# Shaping a minibinder for a Dyadobacter receiver domain

How can a small helical protein cover exposed hydrophobic side chains while accommodating the charged and polar groups around them? That is the problem posed by this site on a response regulator receiver domain-containing protein from Dyadobacter.

Target sequence: MKTSKELYIVDDSEDHRFIIQNIFSKFLPSYPVRLFRGAKELYELLILQADVNYQGGLPGLIILDMKMPVIKGSDLLRLLRQTPDNDKMSWKTFPIVMMSSQSSPQEIAECYQAGASSFFTKPTDYEELKILFRVLCKFWLDYNRLPSKIS

Starting binder: MSKKLRKKYSGKSLAMIRFIAKGMLLLKGVDYTDELLEEMIDTYIELLEEYGSDIRKILKEFDKAVDEYIKQ

Predicted starting complex, target first:
């Protein structure tokens, strides 16, 4: 399956989503981004994409905020990593990056134990946020290679 | 009723259905019992039988069904 340059970002803050969309539209236009208010909307889309009849695109990267309404990002990550294998997507190996405004050793360990591909402290500065998204997109969408499906 | 319908689904398919129901309950913040999960699995299967491959419709109707159940 062809690797997508599209990424999904879950952030429950309307203001943050507006800022992120602006960053991608103005400075990272080669990376289509899809923004989600919460875990439920993302999960429902991923279920749809796992359907045998689904013919649309798939994301190449998912970025989760640790703080989300209803459940923590690490709880959603655990759920996704436990999803049964299917022919469309290996949810066990898919790049899922965690972001948090806090980066205690305990929080970092929790994310990696849940199956995070990487963990980043969320910058409070707009310019640093732009740099971080550029780095994440370049690494995970341009350079990173996913394992091939075993035949 | 629902036990009959489950027989139509293999272990792999039923495992995926169980995982979908579990995830949807978790994502609504429901502290679910095994009984509730089993009822939601049966509900999802009924929706599959009714709407076939229309996954968007199934998920929409399943979301409503979960909401109705937790209103009790």

The 72-residue binder meets the target through its second and fourth helices. Each variant is made from, and compared with, the best design so far. All structures and outcomes here are computed, and none has been checked by experiment.

## 1. Lys28Gln

What does Lys28Gln do in helix 2?

It is predicted to boost binding and is carried forward. Lysine sits near the like charge of target Lys40, whereas neutral glutamine rests against that residue. Relief of repulsion probably outweighs the contact lost between binder Leu27 and target Leu79.

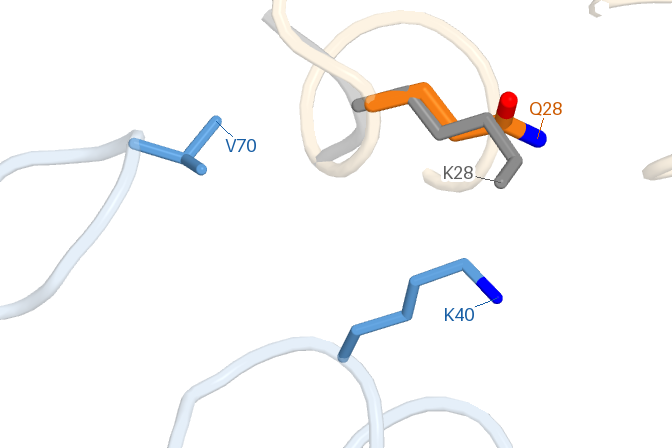
Lys28Gln is shown with the old side chain gray, the new one orange, and target Lys40 and Val70 blue. In every panel, a dashed line is a polar contact in that particular model; a bond that most other predictions lack is treated as absent in the text.

## 2. Met24Arg + Arg56Val

How does the binder respond to Met24Arg + Arg56Val, in helices 2 and 4?

Predicted binding diminishes sharply, and the pair is dropped. Met24 had touched target Tyr43, Glu44 and Ile47, and Arg56 had touched target Leu48. The variant cannot be placed reliably, so burial of a new charge is only a possible explanation.

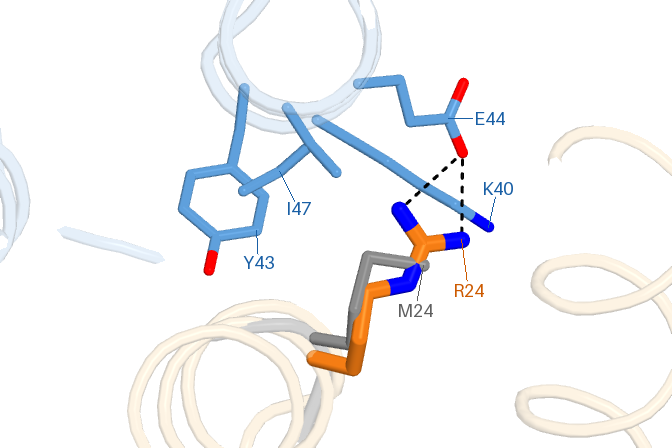
Met24Arg appears with target Lys40, Tyr43, Glu44 and Ile47.

## 3. Ile20Met

Does Ile20Met, in helix 2, make a difference?

This replacement is predicted to diminish binding, so isoleucine stays. Both side chains meet target Ile47, leaving no clear explanation, although flexible methionine may cost more to hold in place.

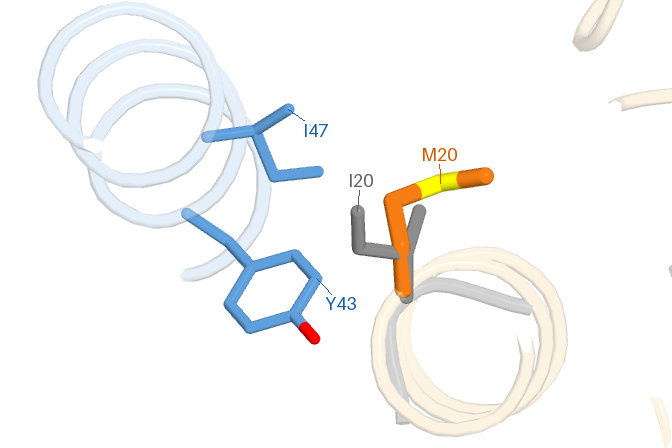
Ile20Met is drawn beside target Tyr43 and Ile47.

## 4. Ile20Ala + Ile55Ala

What follows when Ile20Ala + Ile55Ala shortens side chains in helices 2 and 4?

Binding is predicted to diminish, and both isoleucines remain. Ala20 still reaches target Ile47, but Ala55 only grazes target Leu48 and Asp51, against which isoleucine had rested. Contacts gained elsewhere apparently fail to repay the lost hydrophobic bulk.

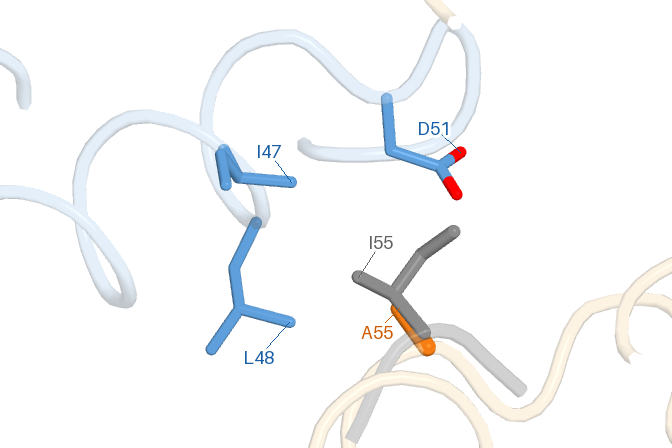
Ile55Ala is shown with target Ile47, Leu48 and Asp51.

## 5. Leu59Phe

How does Leu59Phe fare in helix 4?

The aromatic ring diminishes predicted binding and is set aside. Like leucine, it lies against target Glu44 and Ile47, but binder Ile55 loses touch with target Leu48. The extra bulk may disturb the neighboring fit.

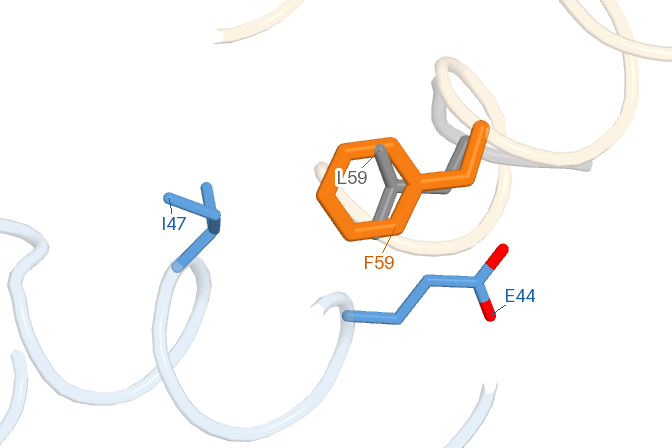
Leu59Phe appears beside target Glu44 and Ile47.

## 6. Lys12Phe + Gly23Val

What comes of Lys12Phe + Gly23Val in helix 2?

Together they are predicted to diminish binding, and neither is kept. Phe12 newly reaches target Pro84, and Val23 presses on target Tyr43, which glycine only brushed. However, that tyrosine loses its hydrogen bond to the binder's Phe19 backbone and its contact with binder Met24, suggesting crowding.

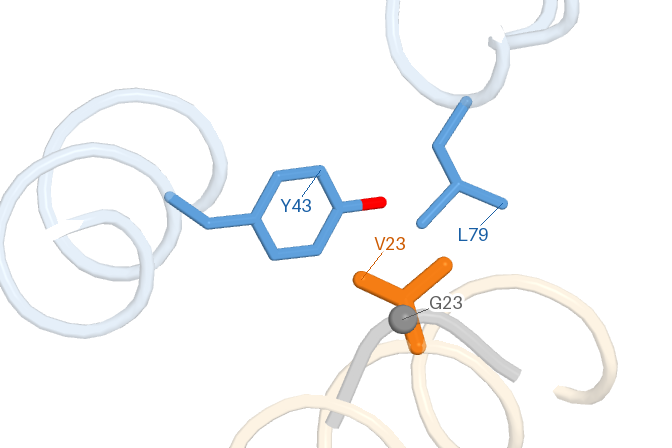
Gly23Val is drawn with target Tyr43 and Leu79.

## 7. Met16Thr

What is the effect of Met16Thr in helix 2?

Predicted binding is essentially unchanged, and methionine stays. It touches target Thr83 and Pro84, while the shorter threonine only skims the proline, so these contacts seem to contribute little.

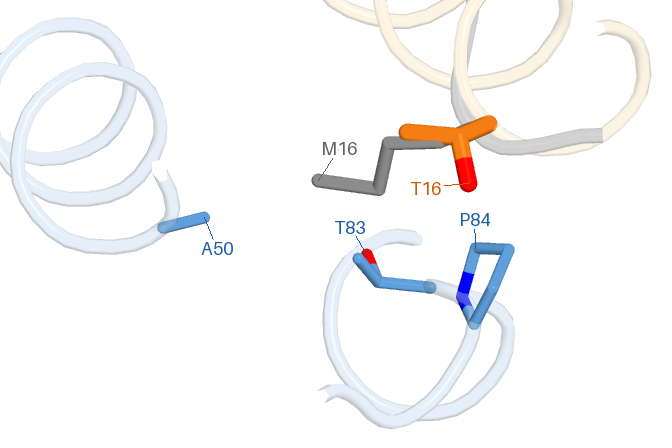
Met16Thr is shown with target Ala50, Thr83 and Pro84.

## 8. Leu26Met + Ile41Ser

Where does Leu26Met + Ile41Ser, in helices 2 and 3, lead?

The pair is predicted to boost binding and joins the best design so far. Leu26 scarcely reached target Val70, whereas Met26 settles against target Leu79, and binder Lys22 gains a hydrogen bond to target Gln82. Binder position 41 has no lasting target contact before or after, but its share cannot be separated.

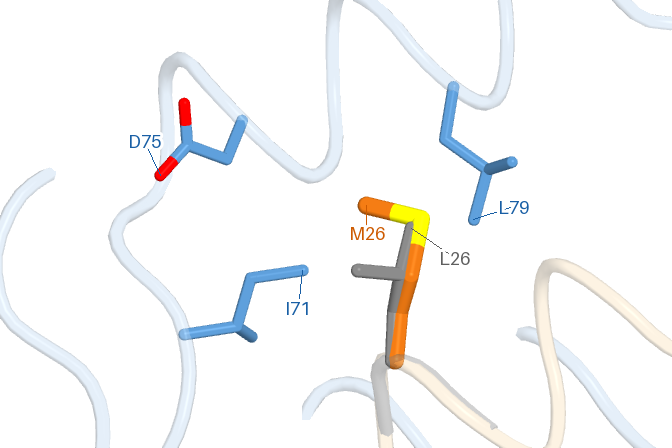
Leu26Met appears with target Ile71, Asp75 and Leu79.

## 9. Phe19His + Leu27Glu

What happens with Phe19His + Leu27Glu in helix 2?

Predicted binding is greatly diminished, and the variant is discarded. His19 adds hydrogen bonds to target Thr83 and the Leu79 backbone but loses phenylalanine's packing against target Tyr43. Glu27 bonds to the target's Lys40 backbone, yet gives up leucine's contacts with target Ala39 and Ile71 and approaches target Glu44. Lost packing and charge repulsion plausibly outweigh the new bonds.

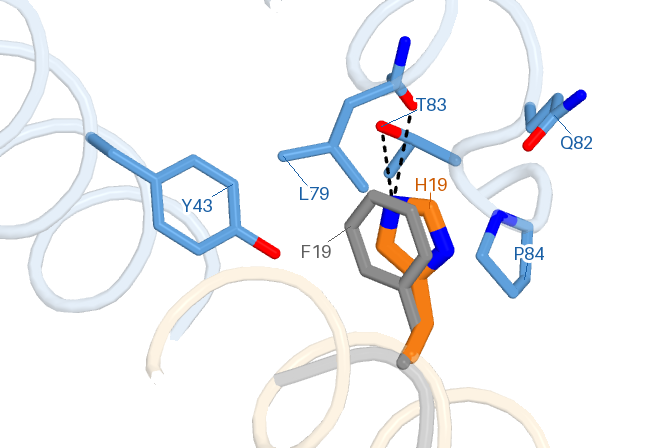
Phe19His is drawn among target Tyr43, Leu79, Gln82, Thr83 and Pro84.

## 10. Met16Tyr

How does Met16Tyr fare in helix 2?

Tyrosine is predicted to diminish binding and is not adopted. Both residues lean on target Pro84, so the contacts do not explain the loss.

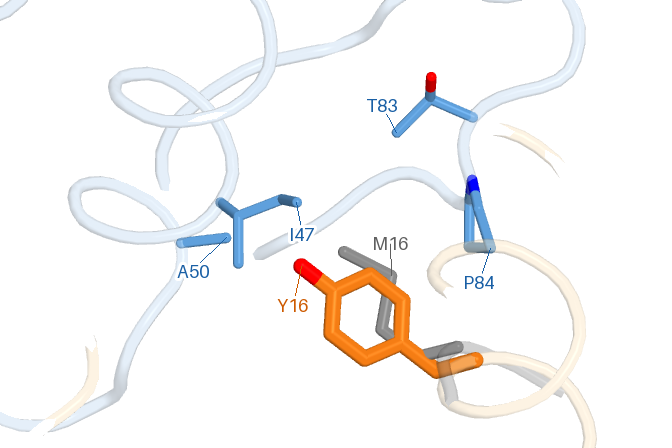
Met16Tyr is shown with target Ile47, Ala50, Thr83 and Pro84.

## 11. Leu27Glu + Leu59His

What does Leu27Glu + Leu59His do across helices 2 and 4?

It is predicted to diminish binding severely, and both leucines stay. Leu27 had nestled among target Ala39, Lys40, Tyr43 and Ile71, with Leu59 against target Glu44 and Ile47. No dependable arrangement emerges for the variant. Glu27 now features in two large losses, which makes it suspect without isolating it.

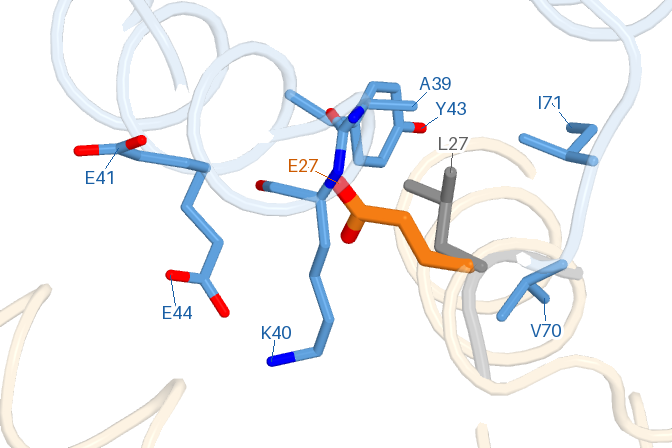
Leu27Glu, with the variant overlaid on the earlier design's pose, appears near target Ala39, Lys40, Tyr43, Glu44 and Ile71.

## 12. Ser53Leu

Does Ser53Leu, in a binder loop, matter?

It diminishes predicted binding, so serine is retained. Either residue makes only glancing contact with target Asn53, leaving the cause unclear.

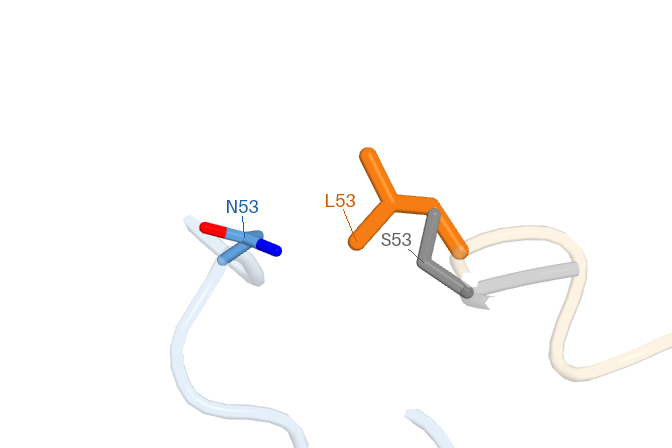
Ser53Leu is drawn beside target Asn53.

## 13. Phe19Trp

What results from Phe19Trp in helix 2?

A boost in binding is predicted, and tryptophan is carried forward. It preserves the hydrogen bond from its backbone to target Tyr43 and the packing against target Tyr43, Leu79, Thr83 and Pro84, though not Gln82. It also hydrogen-bonds to the target's Leu79 backbone, while binder Ala15 reaches target Pro84. Unlike histidine, the indole seems to supply this bond while still covering the tyrosine.

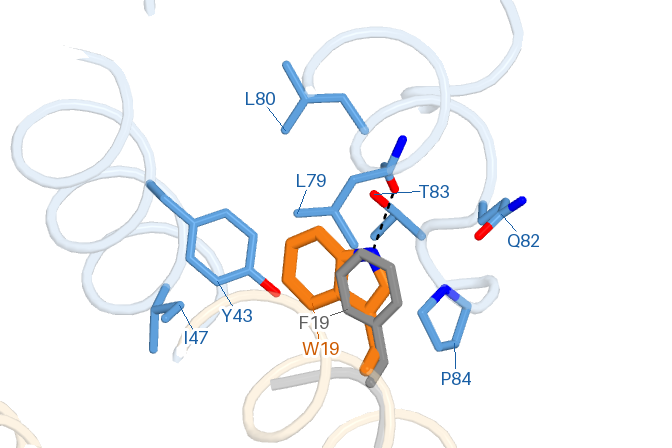
Phe19Trp appears among target residues including Tyr43, Leu79, Thr83 and Pro84.

## 14. Trp19Leu + Leu27Phe

What if Trp19Leu + Leu27Phe moves the aromatic bulk along helix 2?

The exchange is predicted to diminish binding and is dropped. Phe27 adds contacts with target Leu76 and Leu79. Leu19, however, loses packing against target Tyr43, Thr83 and Pro84 and the bond to the Leu79 backbone, while binder Lys22 loses its bond to target Gln82. These losses probably dominate.

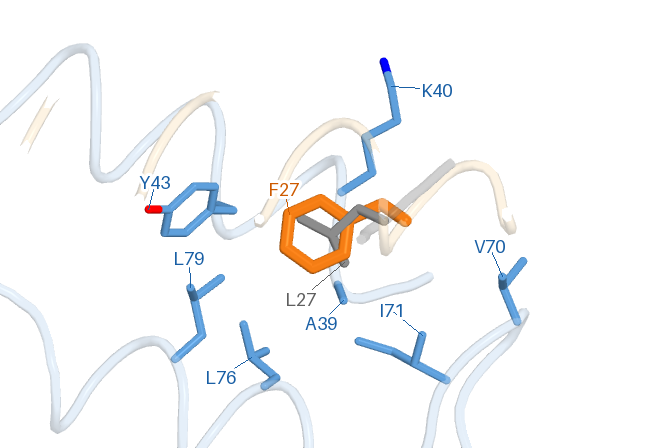
Leu27Phe is shown with target residues including Tyr43, Ile71, Leu76 and Leu79.

## 15. Ile20Val + Gln28Leu

How does Ile20Val + Gln28Leu play out in helix 2?

Predicted binding diminishes, so neither is kept. Val20 maintains contact with target Ile47, and Leu28 rests on target Lys40, which glutamine by now only brushes. The contacts offer no evident reason for the decline.

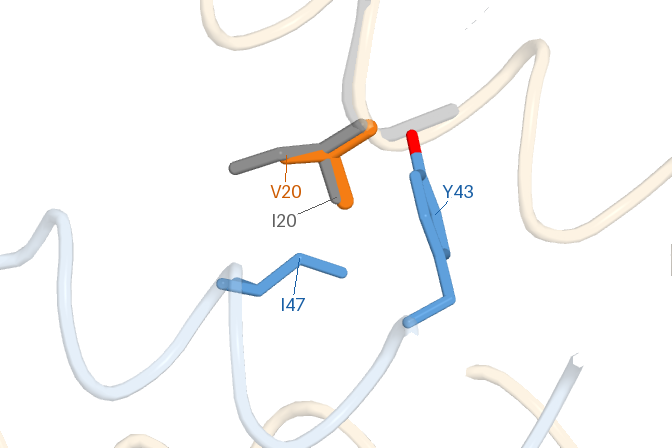
Ile20Val is drawn with target Tyr43 and Ile47.

## 16. Asp63Ser

What does Asp63Ser change in helix 4?

Predicted binding holds about level, and aspartate stays. A salt bridge to target Lys40 becomes a hydrogen bond, while a negative charge near target Glu44 disappears. The two effects may cancel.

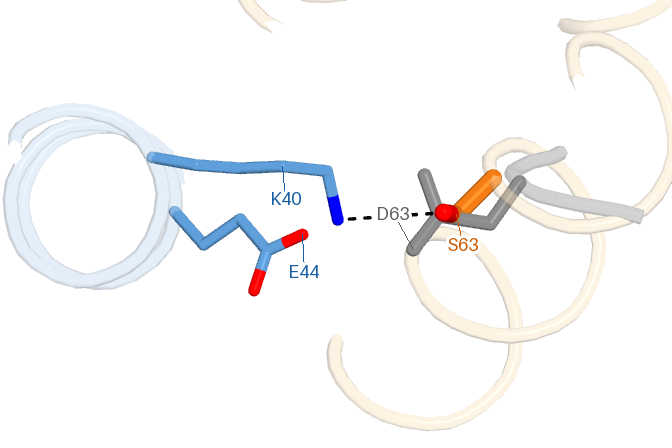
Asp63Ser appears with target Lys40 and Glu44.

## 17. Ile55Val

What follows from Ile55Val in helix 4?

No appreciable change in binding is predicted, and isoleucine remains. Valine still meets target Leu48 and Asp51, suggesting that the smaller branched side chain suffices.

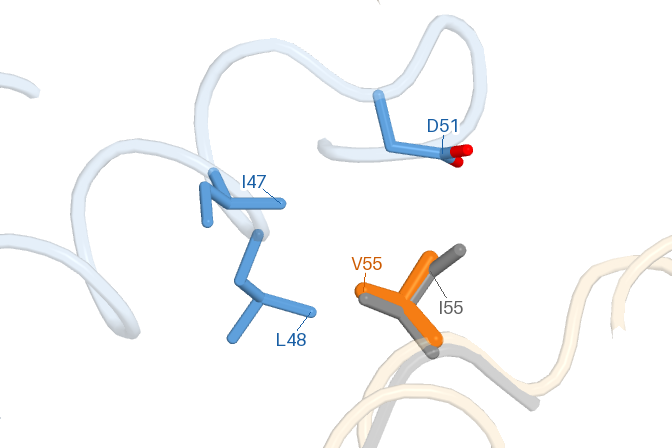
Ile55Val is shown beside target Ile47, Leu48 and Asp51.

## What this target wants from a binder

The best design overall carries Phe19Trp + Leu26Met + Lys28Gln + Ile41Ser, which together are predicted to boost binding greatly over the start.

Final sequence: MSKKLRKKYSGKSLAMIRWIAKGMLMLQGVDYTDELLEEMSDTYIELLEEYGSDIRKILKEFDKAVDEYIKQ

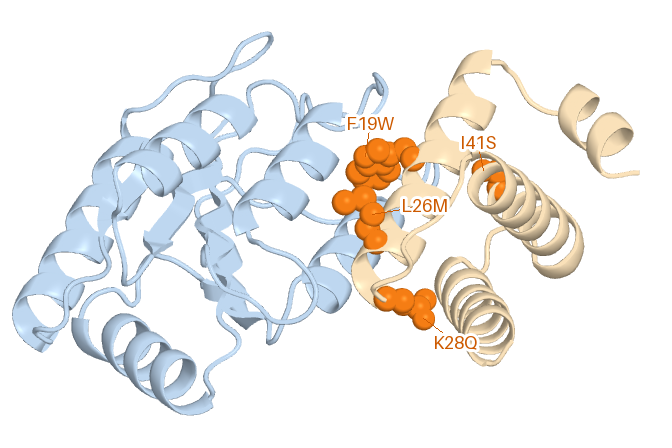
The final complex shows the target in pale blue and the binder in pale orange, with side chains that differ from the start as orange spheres.

The predictions favor a closely fitted hydrophobic face. Binder position 19 suits tryptophan, which spans target Tyr43, Leu79, Thr83 and Pro84 and can donate a hydrogen bond to the target backbone. Binder Leu27 covers target Ala39, Lys40, Tyr43 and Ile71, with binder Met24 also meeting that tyrosine. Along target Ile47 and Leu48, branched aliphatic binder residues are favored: isoleucine at 20, leucine at 59, and isoleucine or valine at 55.

Near target Lys40, glutamine is preferred to lysine at binder position 28, while 63 accepts aspartate or serine. Support for binder Gly23, Met24, Met26 and Leu27 comes only from paired replacements and is less certain.

The predictions discourage tyrosine at binder position 16, methionine at 20, leucine at 53 and phenylalanine at 59. More tentatively, they argue against charge at 24 or 27, bulk at 23, and trading hydrophobic packing for extra hydrogen bonds.